User: How can a nanobody grip a site made largely of flexible methionine side chains and exposed loop backbone? The target is a CopC domain-containing protein from Marinobacterium.

Target sequence: MKTLKSIIAAGLIALSAPAIAHTDMMESHPMDGAMMMEPVKNVEMTFGMDVRLVNVRVIDSSNKPVSIGFSPMTEPAKNFSVPMPMLKPDTYKVDWTAMGEDGHKMTGSFQFMQH

Starting nanobody: QVQLVESGGGLVQAGGSLRLSCTASGRTVSIKTAAWFRQAPGKEREFLATVFFNVGSTYYMDSVKGRFTISRDKGKNTVYLQMDSLKPEDTAVYYCTAFLYGPNSQFYWGQGTQVTVSS

Predicted starting complex, target first:
């Protein structure tokens, strides 16, 4: 069973900062596994260090890419906000690639449900 | 294989109660978040309530707040919906959904369980 509707469950997400252990701590809104009831207008990512966000890809439950018009930023930053189109009720996976200032490449993903 | 299985639906008179259960089956999976939805014939699927399994915090839609209680049992990988003071308007197929951590972390949906409330 896979597909169908998404919903918000992020109303009480206290953004407790976990201790930054070693590398590449990334926190997102929507949080990984969140069920969003309000329209997600931006995906926000916060890293534990300055990075260049090189790539972001959003796919739906049918593995179809969502057109987001992402352009890599030229300056390193810790916080990024990526505008979303109007998302239909579905589950979405966000794949991201970032580069540290030392050239270290980092990748990851998170998922959320849009209702 | 990984599945969510609902149970506890049925026919009940108005004012009555039912308890729905939804269990994640499969080795090495655990529920991170879970929710209950319902869908009446010809209507859009409607969100009802959600629970975060780690801390147990909950959120409810106003239409069911005070009548429905969502709860979880981490050890049994199970989410419940206690439905009290049922009304004919609560008649629908009830679905659970959950984000499961595991070898392939993703959202899953159950097959649904029918709840029918007679006047």
């Amino acid at each position: 069973m896979k597909t169908l509707k998404s919903i918000i469950a992020a109303g009480l997400i206290a953004l407790s900062a976990p201790a930054i252990a070693h590398t590449d701590m990334m926190e997102s809104h929507p949080m990984d596994g969140a069920m969003m009831m309000e329209p997600v207008k931006n995906v926000e990512m916060t890293f534990g260090m300055d990075v260049r966000l090189v790539n972001v890809r959003v796919i739906d439950s049918s593995n179809k890419p969502v057109s987001i018009g992402f352009s890599p930023m030229t300056e390193p930053a810790k916080n990024f906000s990526v505008p979303m189109p109007m998302l239909k009720p579905d589950t979405y996976k966000v794949d991201w690639t970032a580069m540290g200032e030392d050239g270290h490449k980092m990748t990851g993903s998170f998922q959320f449900m849009q209702h | 294989q990984v599945q969510l299985v609902e149970s506890g639906g049925g026919l009940v008179q108005a004012g009555g109660s039912l308890r729905l259960s939804c269990t994640a089956s499969g080795r090495t999976v655990s529920i991170k978040t879970a929710a209950w939805f319902r869908q009446a014939p010809g209507k859009e699927r409607e969100f009802l309530a959600t629970v975060f399994f780690n801390v147990g915090s909950t959120y409810y839609m106003d239409s069911v707040k005070g009548r429905f209680t969502i709860s979880r049992d981490k050890g049994k990988n199970t989410v419940y919906l206690q439905m009290d003071s049922l009304k004919p308007e609560d008649t629908a197929v009830y679905y659970c959904t959950a984000f499961l951590y595991g070898p392939n972390s993703q959202f899953y949906w159950g097959q649904g369980t029918q709840v029918t409330v007679s006047s």

Expert: Methionines offer greasy surfaces for packing, while backbone needs precisely placed hydrogen-bond partners. Every structure and binding outcome here is computed, not measured. Numbering runs sequentially along each chain, without an antibody scheme.

The starting binder lies across the target loop from Asp32 to Met37 and the target stretch from Gln111 to His115.

User: Binder Phe99 rests against target Gly33 and Gln111, and the backbone of binder Ser105 hydrogen-bonds to that glutamine. If I introduce F99L and S105G, what happens to binding?

Expert: Predicted binding decreases, and no reliable pose emerges. Leucine may cover less surface than the ring, and glycine may loosen CDR3. The start remains the running best.

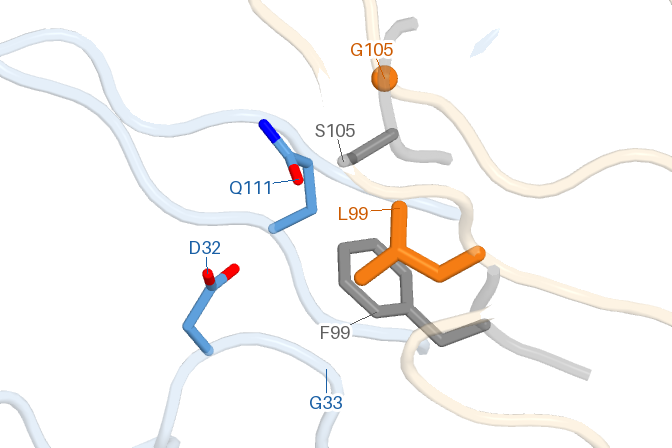
F99L and S105G beside target Asp32, Gly33 and Gln111, with old side chains gray, new ones orange and target residues blue. Each close-up shows one of several predicted models, with close polar atoms joined by dashes; the text follows the consensus of the predictions, so the two can differ.

User: Binder Thr97 touches target Met35. Real talk, is T97R with F99L bad news for binding?

Expert: Yes, modelled binding suffers. The binder's placement is uncertain, but a long, charged arginine plausibly suits this greasy patch poorly.

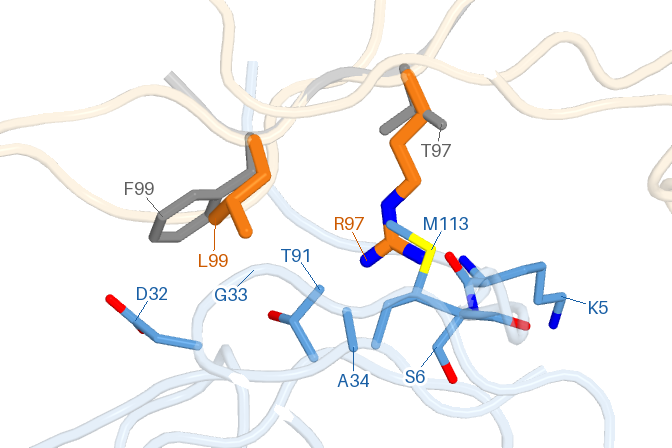
F99L and T97R, with target residues including Gly33, Thr91 and Met113.

User: Binder Lys32 hydrogen-bonds to the backbone of target Asp32, while binder Phe52 has no lasting contact. Do K32Y and F52Y bring stronger binding than the running best?

Expert: Yes, much stronger binding is predicted, and both edits carry forward. Binder Tyr32 lies against target Gly33. Binder Tyr52 meets target Ala34 and Met35, hydrogen-bonding to the latter's backbone, so its added hydroxyl may anchor the ring.

The pose shifts: binder Thr33, Phe37 and Phe47 gain target Met35, Met113 and His115, respectively, while binder Arg45, Thr97 and Trp109 release target His115, Met35 and Met113.

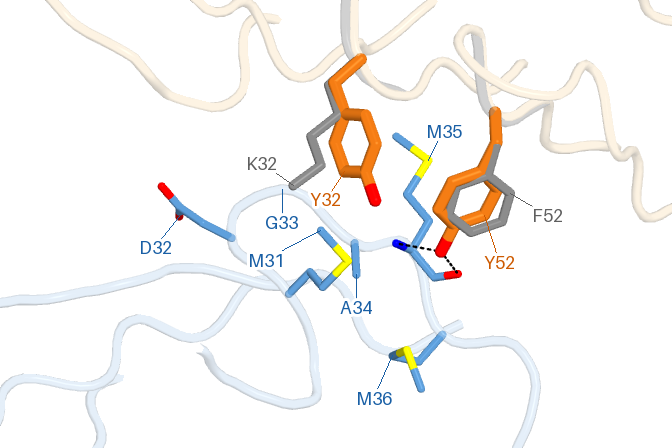
F52Y and K32Y along the target loop from Met31 to Met36.

User: Binder Ala35 touches target Met35, and binder Phe107 nestles among target Gly33, Met35, Thr91, Gln111, Phe112 and Met113. What happens with A35Y and F107M?

Expert: Computed binding drops sharply, with no trustworthy pose. Tyrosine may crowd a space sized for alanine, and methionine may fill the ring's pocket poorly.

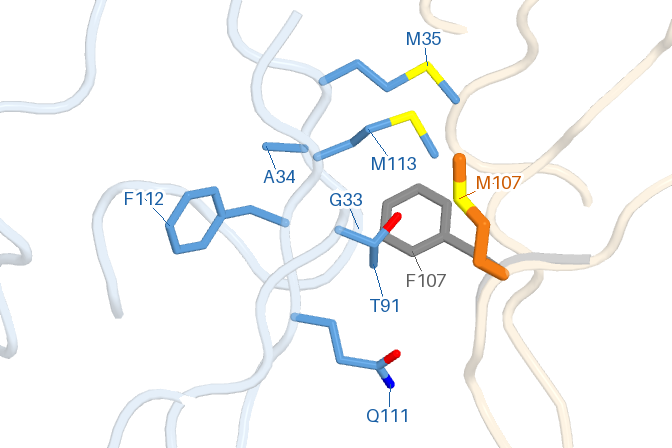
F107M amid target residues including Met35, Thr91, Phe112 and Met113.

User: Binder Tyr52 holds target Ala34 and Met35, and binder Phe99 now covers target Asp32, Gly33 and Gln111. Are Y52N and F99L bad news?

Expert: Yes, predicted binding suffers badly. No dependable pose remains, perhaps because two rings that brace the target loop disappear together.

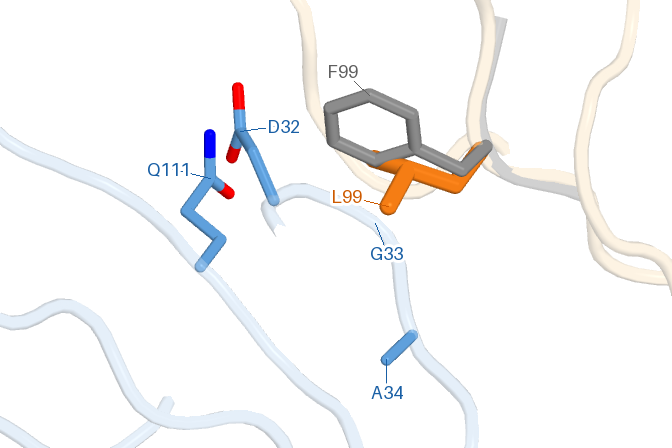
F99L near target Asp32, Gly33, Ala34 and Gln111.

User: Binder Asn54 has no stable target partner. Does N54E strengthen binding when paired with Y52I, which replaces the tyrosine bonded to target Met35?

Expert: No, modelled binding weakens greatly. Neither new residue holds the target, and the pose moves, parting binder Phe37 from target His115 and binder Thr97 from target Met113. Isoleucine's side chain cannot hydrogen-bond, which probably contributes.

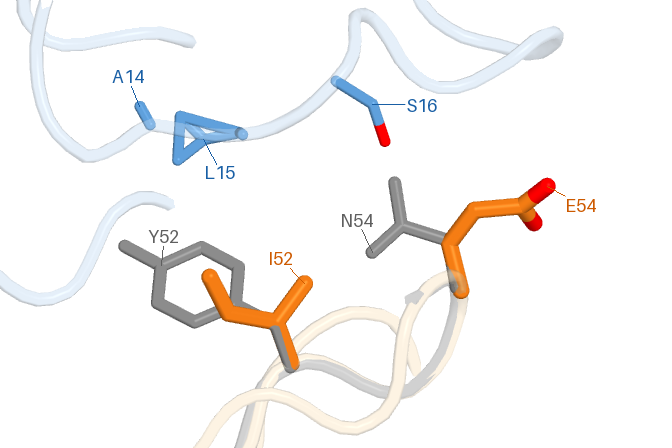
Y52I and N54E, shown with target Ala14, Leu15 and Ser16.

User: Binder Thr33 hydrogen-bonds to the backbone of target Gly33 and touches target Met35. Binder Tyr59 leans on target Met37. Suppose I introduce T33S and Y59L?

Expert: Binding is expected to decrease. Both replacements keep the same partners, so the contacts do not explain the loss.

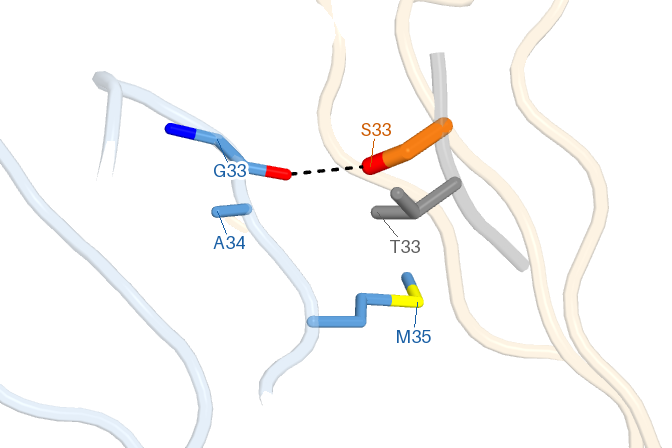
T33S beside target Gly33, Ala34 and Met35.

User: Binder Tyr32 and Thr33 both engage target Gly33. Frankly, do Y32K and T33E hurt?

Expert: Yes, computed binding suffers severely. Binder Lys32 only grazes the loop, and binder Glu33 keeps target Met35 but loses the backbone hydrogen bond, a likely cost. The pose shifts, and new contacts, including a salt bridge from binder Arg45 to target Asp90, apparently cannot offset packing lost at target Met35, Met37 and His115.

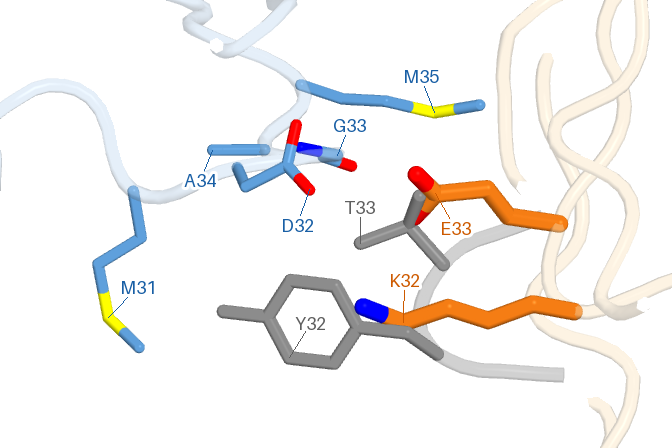
T33E and Y32K along target Met31 through Met35.

User: Binder Tyr52 grips target Ala34 and Met35, binder Asn54 is free, and binder Tyr59 meets target Met37. Do Y52S, N54Q and Y59E beat the running best?

Expert: No, predicted binding is far weaker. Binder Glu59 still reaches target Met37, but the other two replacements find no steady partner. Serine keeps a hydroxyl, yet seems too short to deliver it to the target backbone.

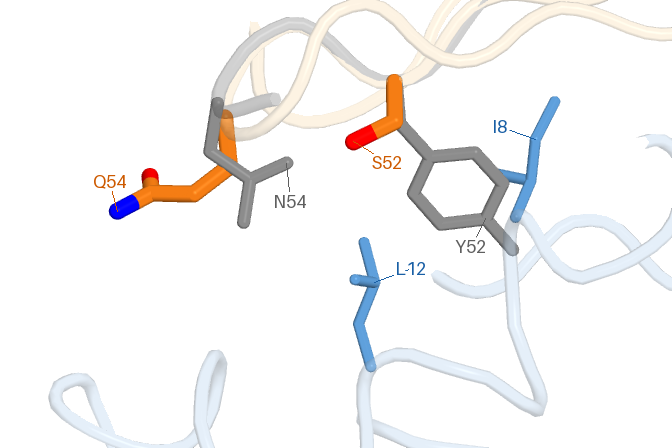
Y52S and N54Q, shown with target Ile8 and Leu12.

User: Binder Thr50 touches target Met35. What happens if T50V joins N54W, at the free position, and F99K, which replaces the ring over target Asp32 and Gly33?

Expert: Modelled binding falls steeply, leaving no credible pose. Lysine near an aspartate sounds attractive, but a flat ring may matter more there than charge.

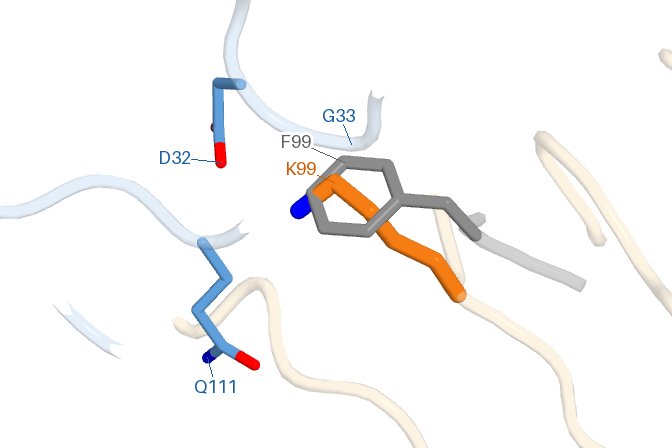
F99K near target Asp32, Gly33 and Gln111.

User: Binder Ala34 just brushes target Met35. Is A34M bad news alongside N54D and Y59E, which replaces the tyrosine on target Met37?

Expert: Yes, expected binding suffers heavily, and the pose is unresolved. Added bulk might distort CDR1, while two new acids may suit a greasy site poorly.

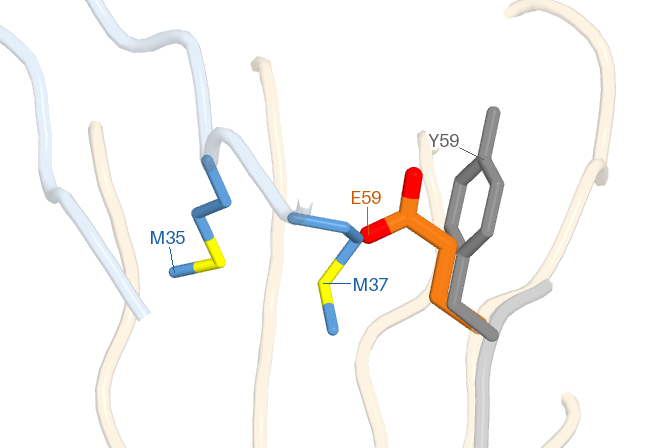
Y59E with target Met35 and Met37.

User: Binder Thr33 bonds to target Gly33, binder Thr97 now touches target Met113, and binder Gln106 skims target Gln111. Do T33M, T97R and Q106L give stronger binding?

Expert: No, computed binding weakens drastically, without a settled pose. Removing a bonding hydroxyl and putting charge beside a methionine are both plausible causes.

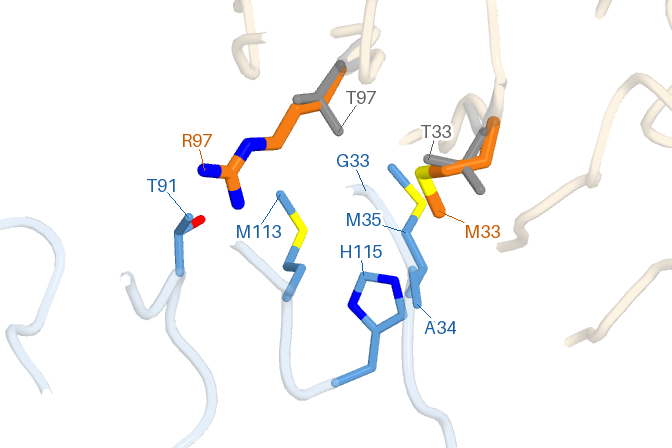
T97R and T33M, with target residues including Gly33, Met35 and Met113.

User: Binder Tyr101 hardly reaches target Asp32, and binder Gln106 only skims target Gln111. What happens with Y101V and Q106T?

Expert: Predicted binding increases, making this variant the running best. Binder Val101 has no consistent contact, but binder Thr106 hydrogen-bonds to target Gln111. A short polar side chain may hold that bond more readily than flexible glutamine, though either edit could contribute.

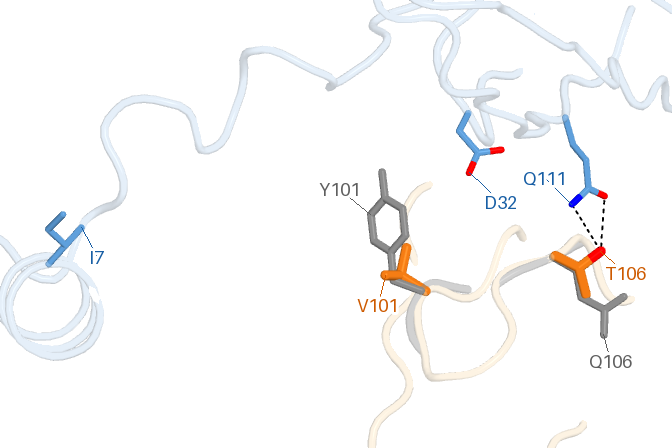
Q106T and Y101V with target Ile7, Asp32 and Gln111.

User: Binder Tyr52 bonds to the backbone of target Met35, and binder Phe107 sits between the target's loop and strands. Real talk, are Y52M and F107Y bad news?

Expert: Yes, modelled binding suffers greatly. Binder Tyr107 keeps the packing and adds hydrogen bonds to the backbone of target Ala34 and Met113, and binder Thr97 regains target Met35. However, binder Met52 loses hold of the target. That loss may dominate, or burying the new hydroxyl may carry its own cost.

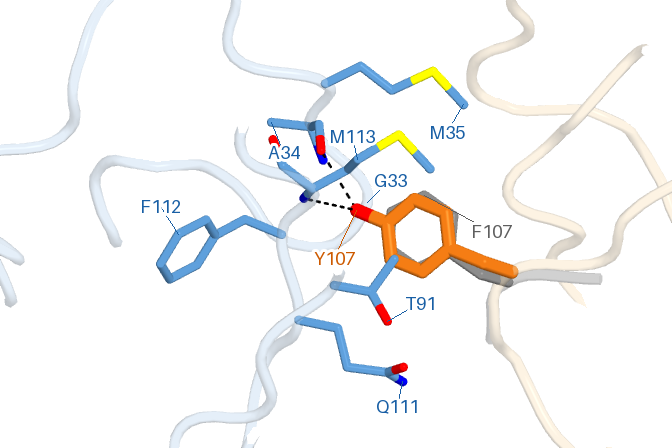
F107Y among target residues including Ala34, Met35, Gln111 and Met113.

User: Binder Phe99 and Thr106 both engage target Gln111, by packing and hydrogen bonding respectively. Do F99R and T106L improve on the running best?

Expert: No, much weaker binding is predicted, with no convincing pose. Losing both the ring and the hydroxyl probably loosens CDR3's hold.

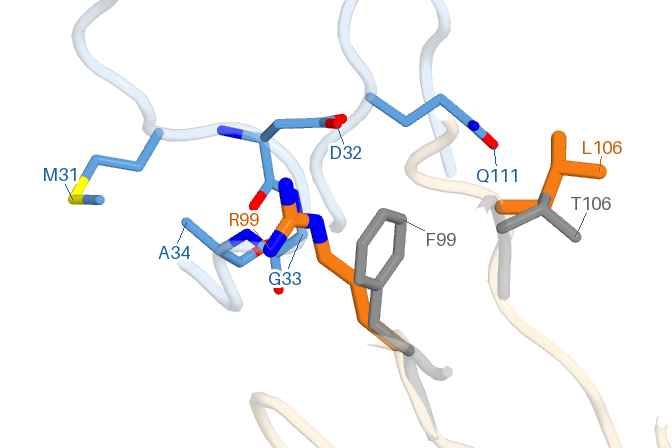
F99R and T106L, with target residues including Asp32, Gly33 and Gln111.

User: Binder Thr33 bonds to target Gly33, and binder Ala34 grazes target Met35. What if I introduce T33V and A34Y?

Expert: Computed binding decreases sharply, and the placement is unreliable. Valine mimics threonine's shape without its hydroxyl, suggesting that the bond matters, although the bulky tyrosine could also be responsible.

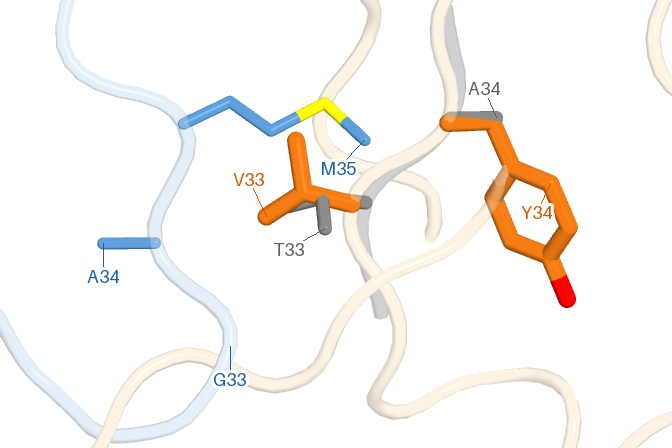
T33V and A34Y by target Gly33, Ala34 and Met35.

User: Binder Thr33 and Phe99 both contact target Gly33, and binder Ser105 bonds through its backbone to target Gln111. Do T33I, F99S and S105G spell trouble?

Expert: Yes, predicted binding suffers badly, and no clear pose forms. The target loop presumably loses both a bonding partner and its aromatic cover.

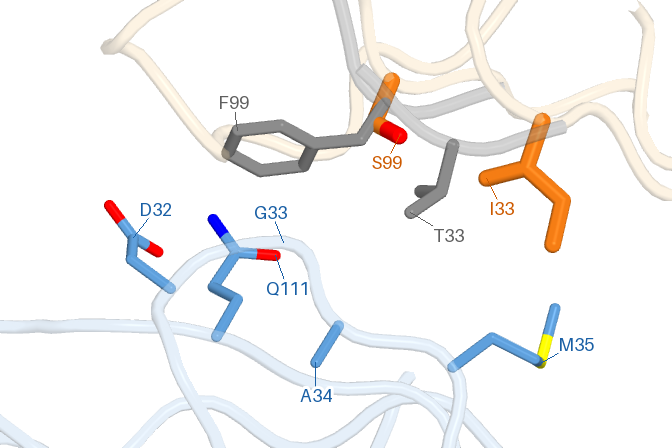
T33I and F99S near target Asp32 through Met35, and Gln111.

User: Binder Tyr32 and Phe99 lie against target Gly33, and binder Thr50 against target Met35. Do Y32K, T50F and F99L bring stronger binding?

Expert: No, modelled binding is far weaker. Without a reliable pose, the effect of binder Phe50 is hard to separate from the loss of two rings on the target loop.

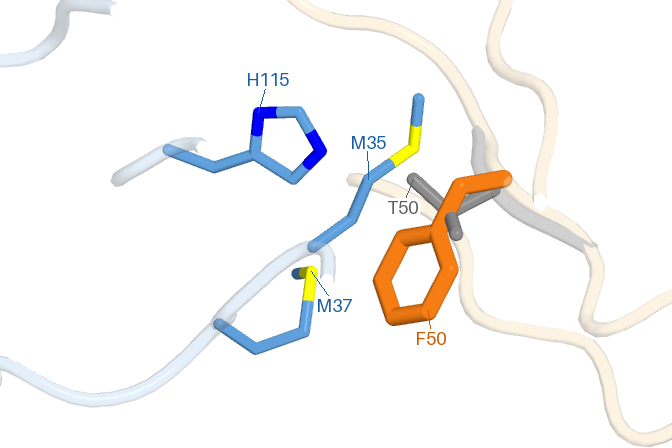
T50F with target Met35, Met37 and His115.

User: Binder Tyr32, Thr50 and Tyr59 touch target Gly33, Met35 and Met37, respectively. What happens with Y32F, T50H and Y59N?

Expert: Predicted binding increases, and all three edits are kept. Binder Phe32 covers target Met31 and Gly33, while binder Asn59 retains target Met37. Binder His50 sits against target Met35 and Met37 and hydrogen-bonds to target His115. Its polar ring may help by doing both jobs, though no variant isolates it.

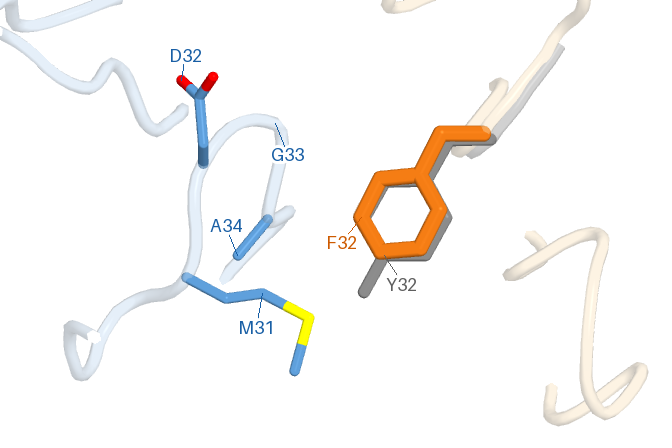
Y32F beside target Met31, Asp32, Gly33 and Ala34.

User: Which design is best overall?

Expert: That last variant, which has a confident modelled interface and far better predicted binding than the start. Its net edits are K32F, T50H, F52Y, Y59N, Y101V and Q106T.

Final sequence: QVQLVESGGGLVQAGGSLRLSCTASGRTVSIFTAAWFRQAPGKEREFLAHVYFNVGSTNYMDSVKGRFTISRDKGKNTVYLQMDSLKPEDTAVYYCTAFLVGPNSTFYWGQGTQVTVSS

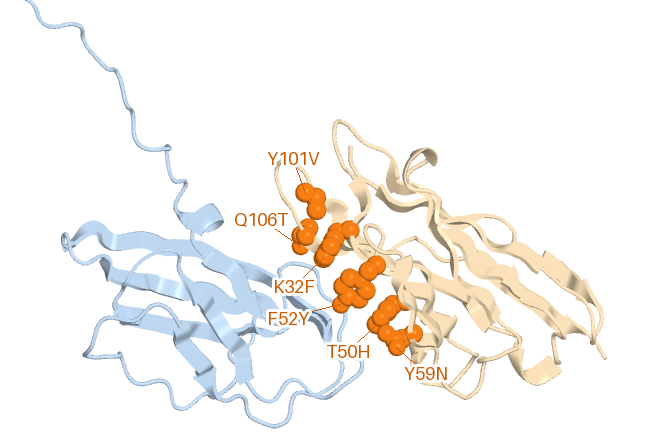
The final complex, with the target pale blue, the binder pale orange and side chains that differ from the start as orange spheres.

User: What does this target want from a binder?

Expert: The predictions favor rings against its methionine-rich surface, secured by uncharged hydrogen-bond partners. Because every variant combines edits, individual roles remain inferences.

On the binder, they favor Thr33 and Tyr52 for bonding to the target loop's backbone, an aromatic residue at position 32 and Phe99 for covering that loop, and Phe107 for bridging loop and strands. Binder His50 and Thr106 add hydrogen bonds to target His115 and Gln111, while the binder's framework Phe37 and Phe47 extend the packing. Binder positions 59 and 101 can do without rings.

The predictions argue against replacing binder Thr33, Tyr52 or Phe99, enlarging binder Ala34 or Ala35, or putting charge at binder positions 32, 33, 59, 97 or 99.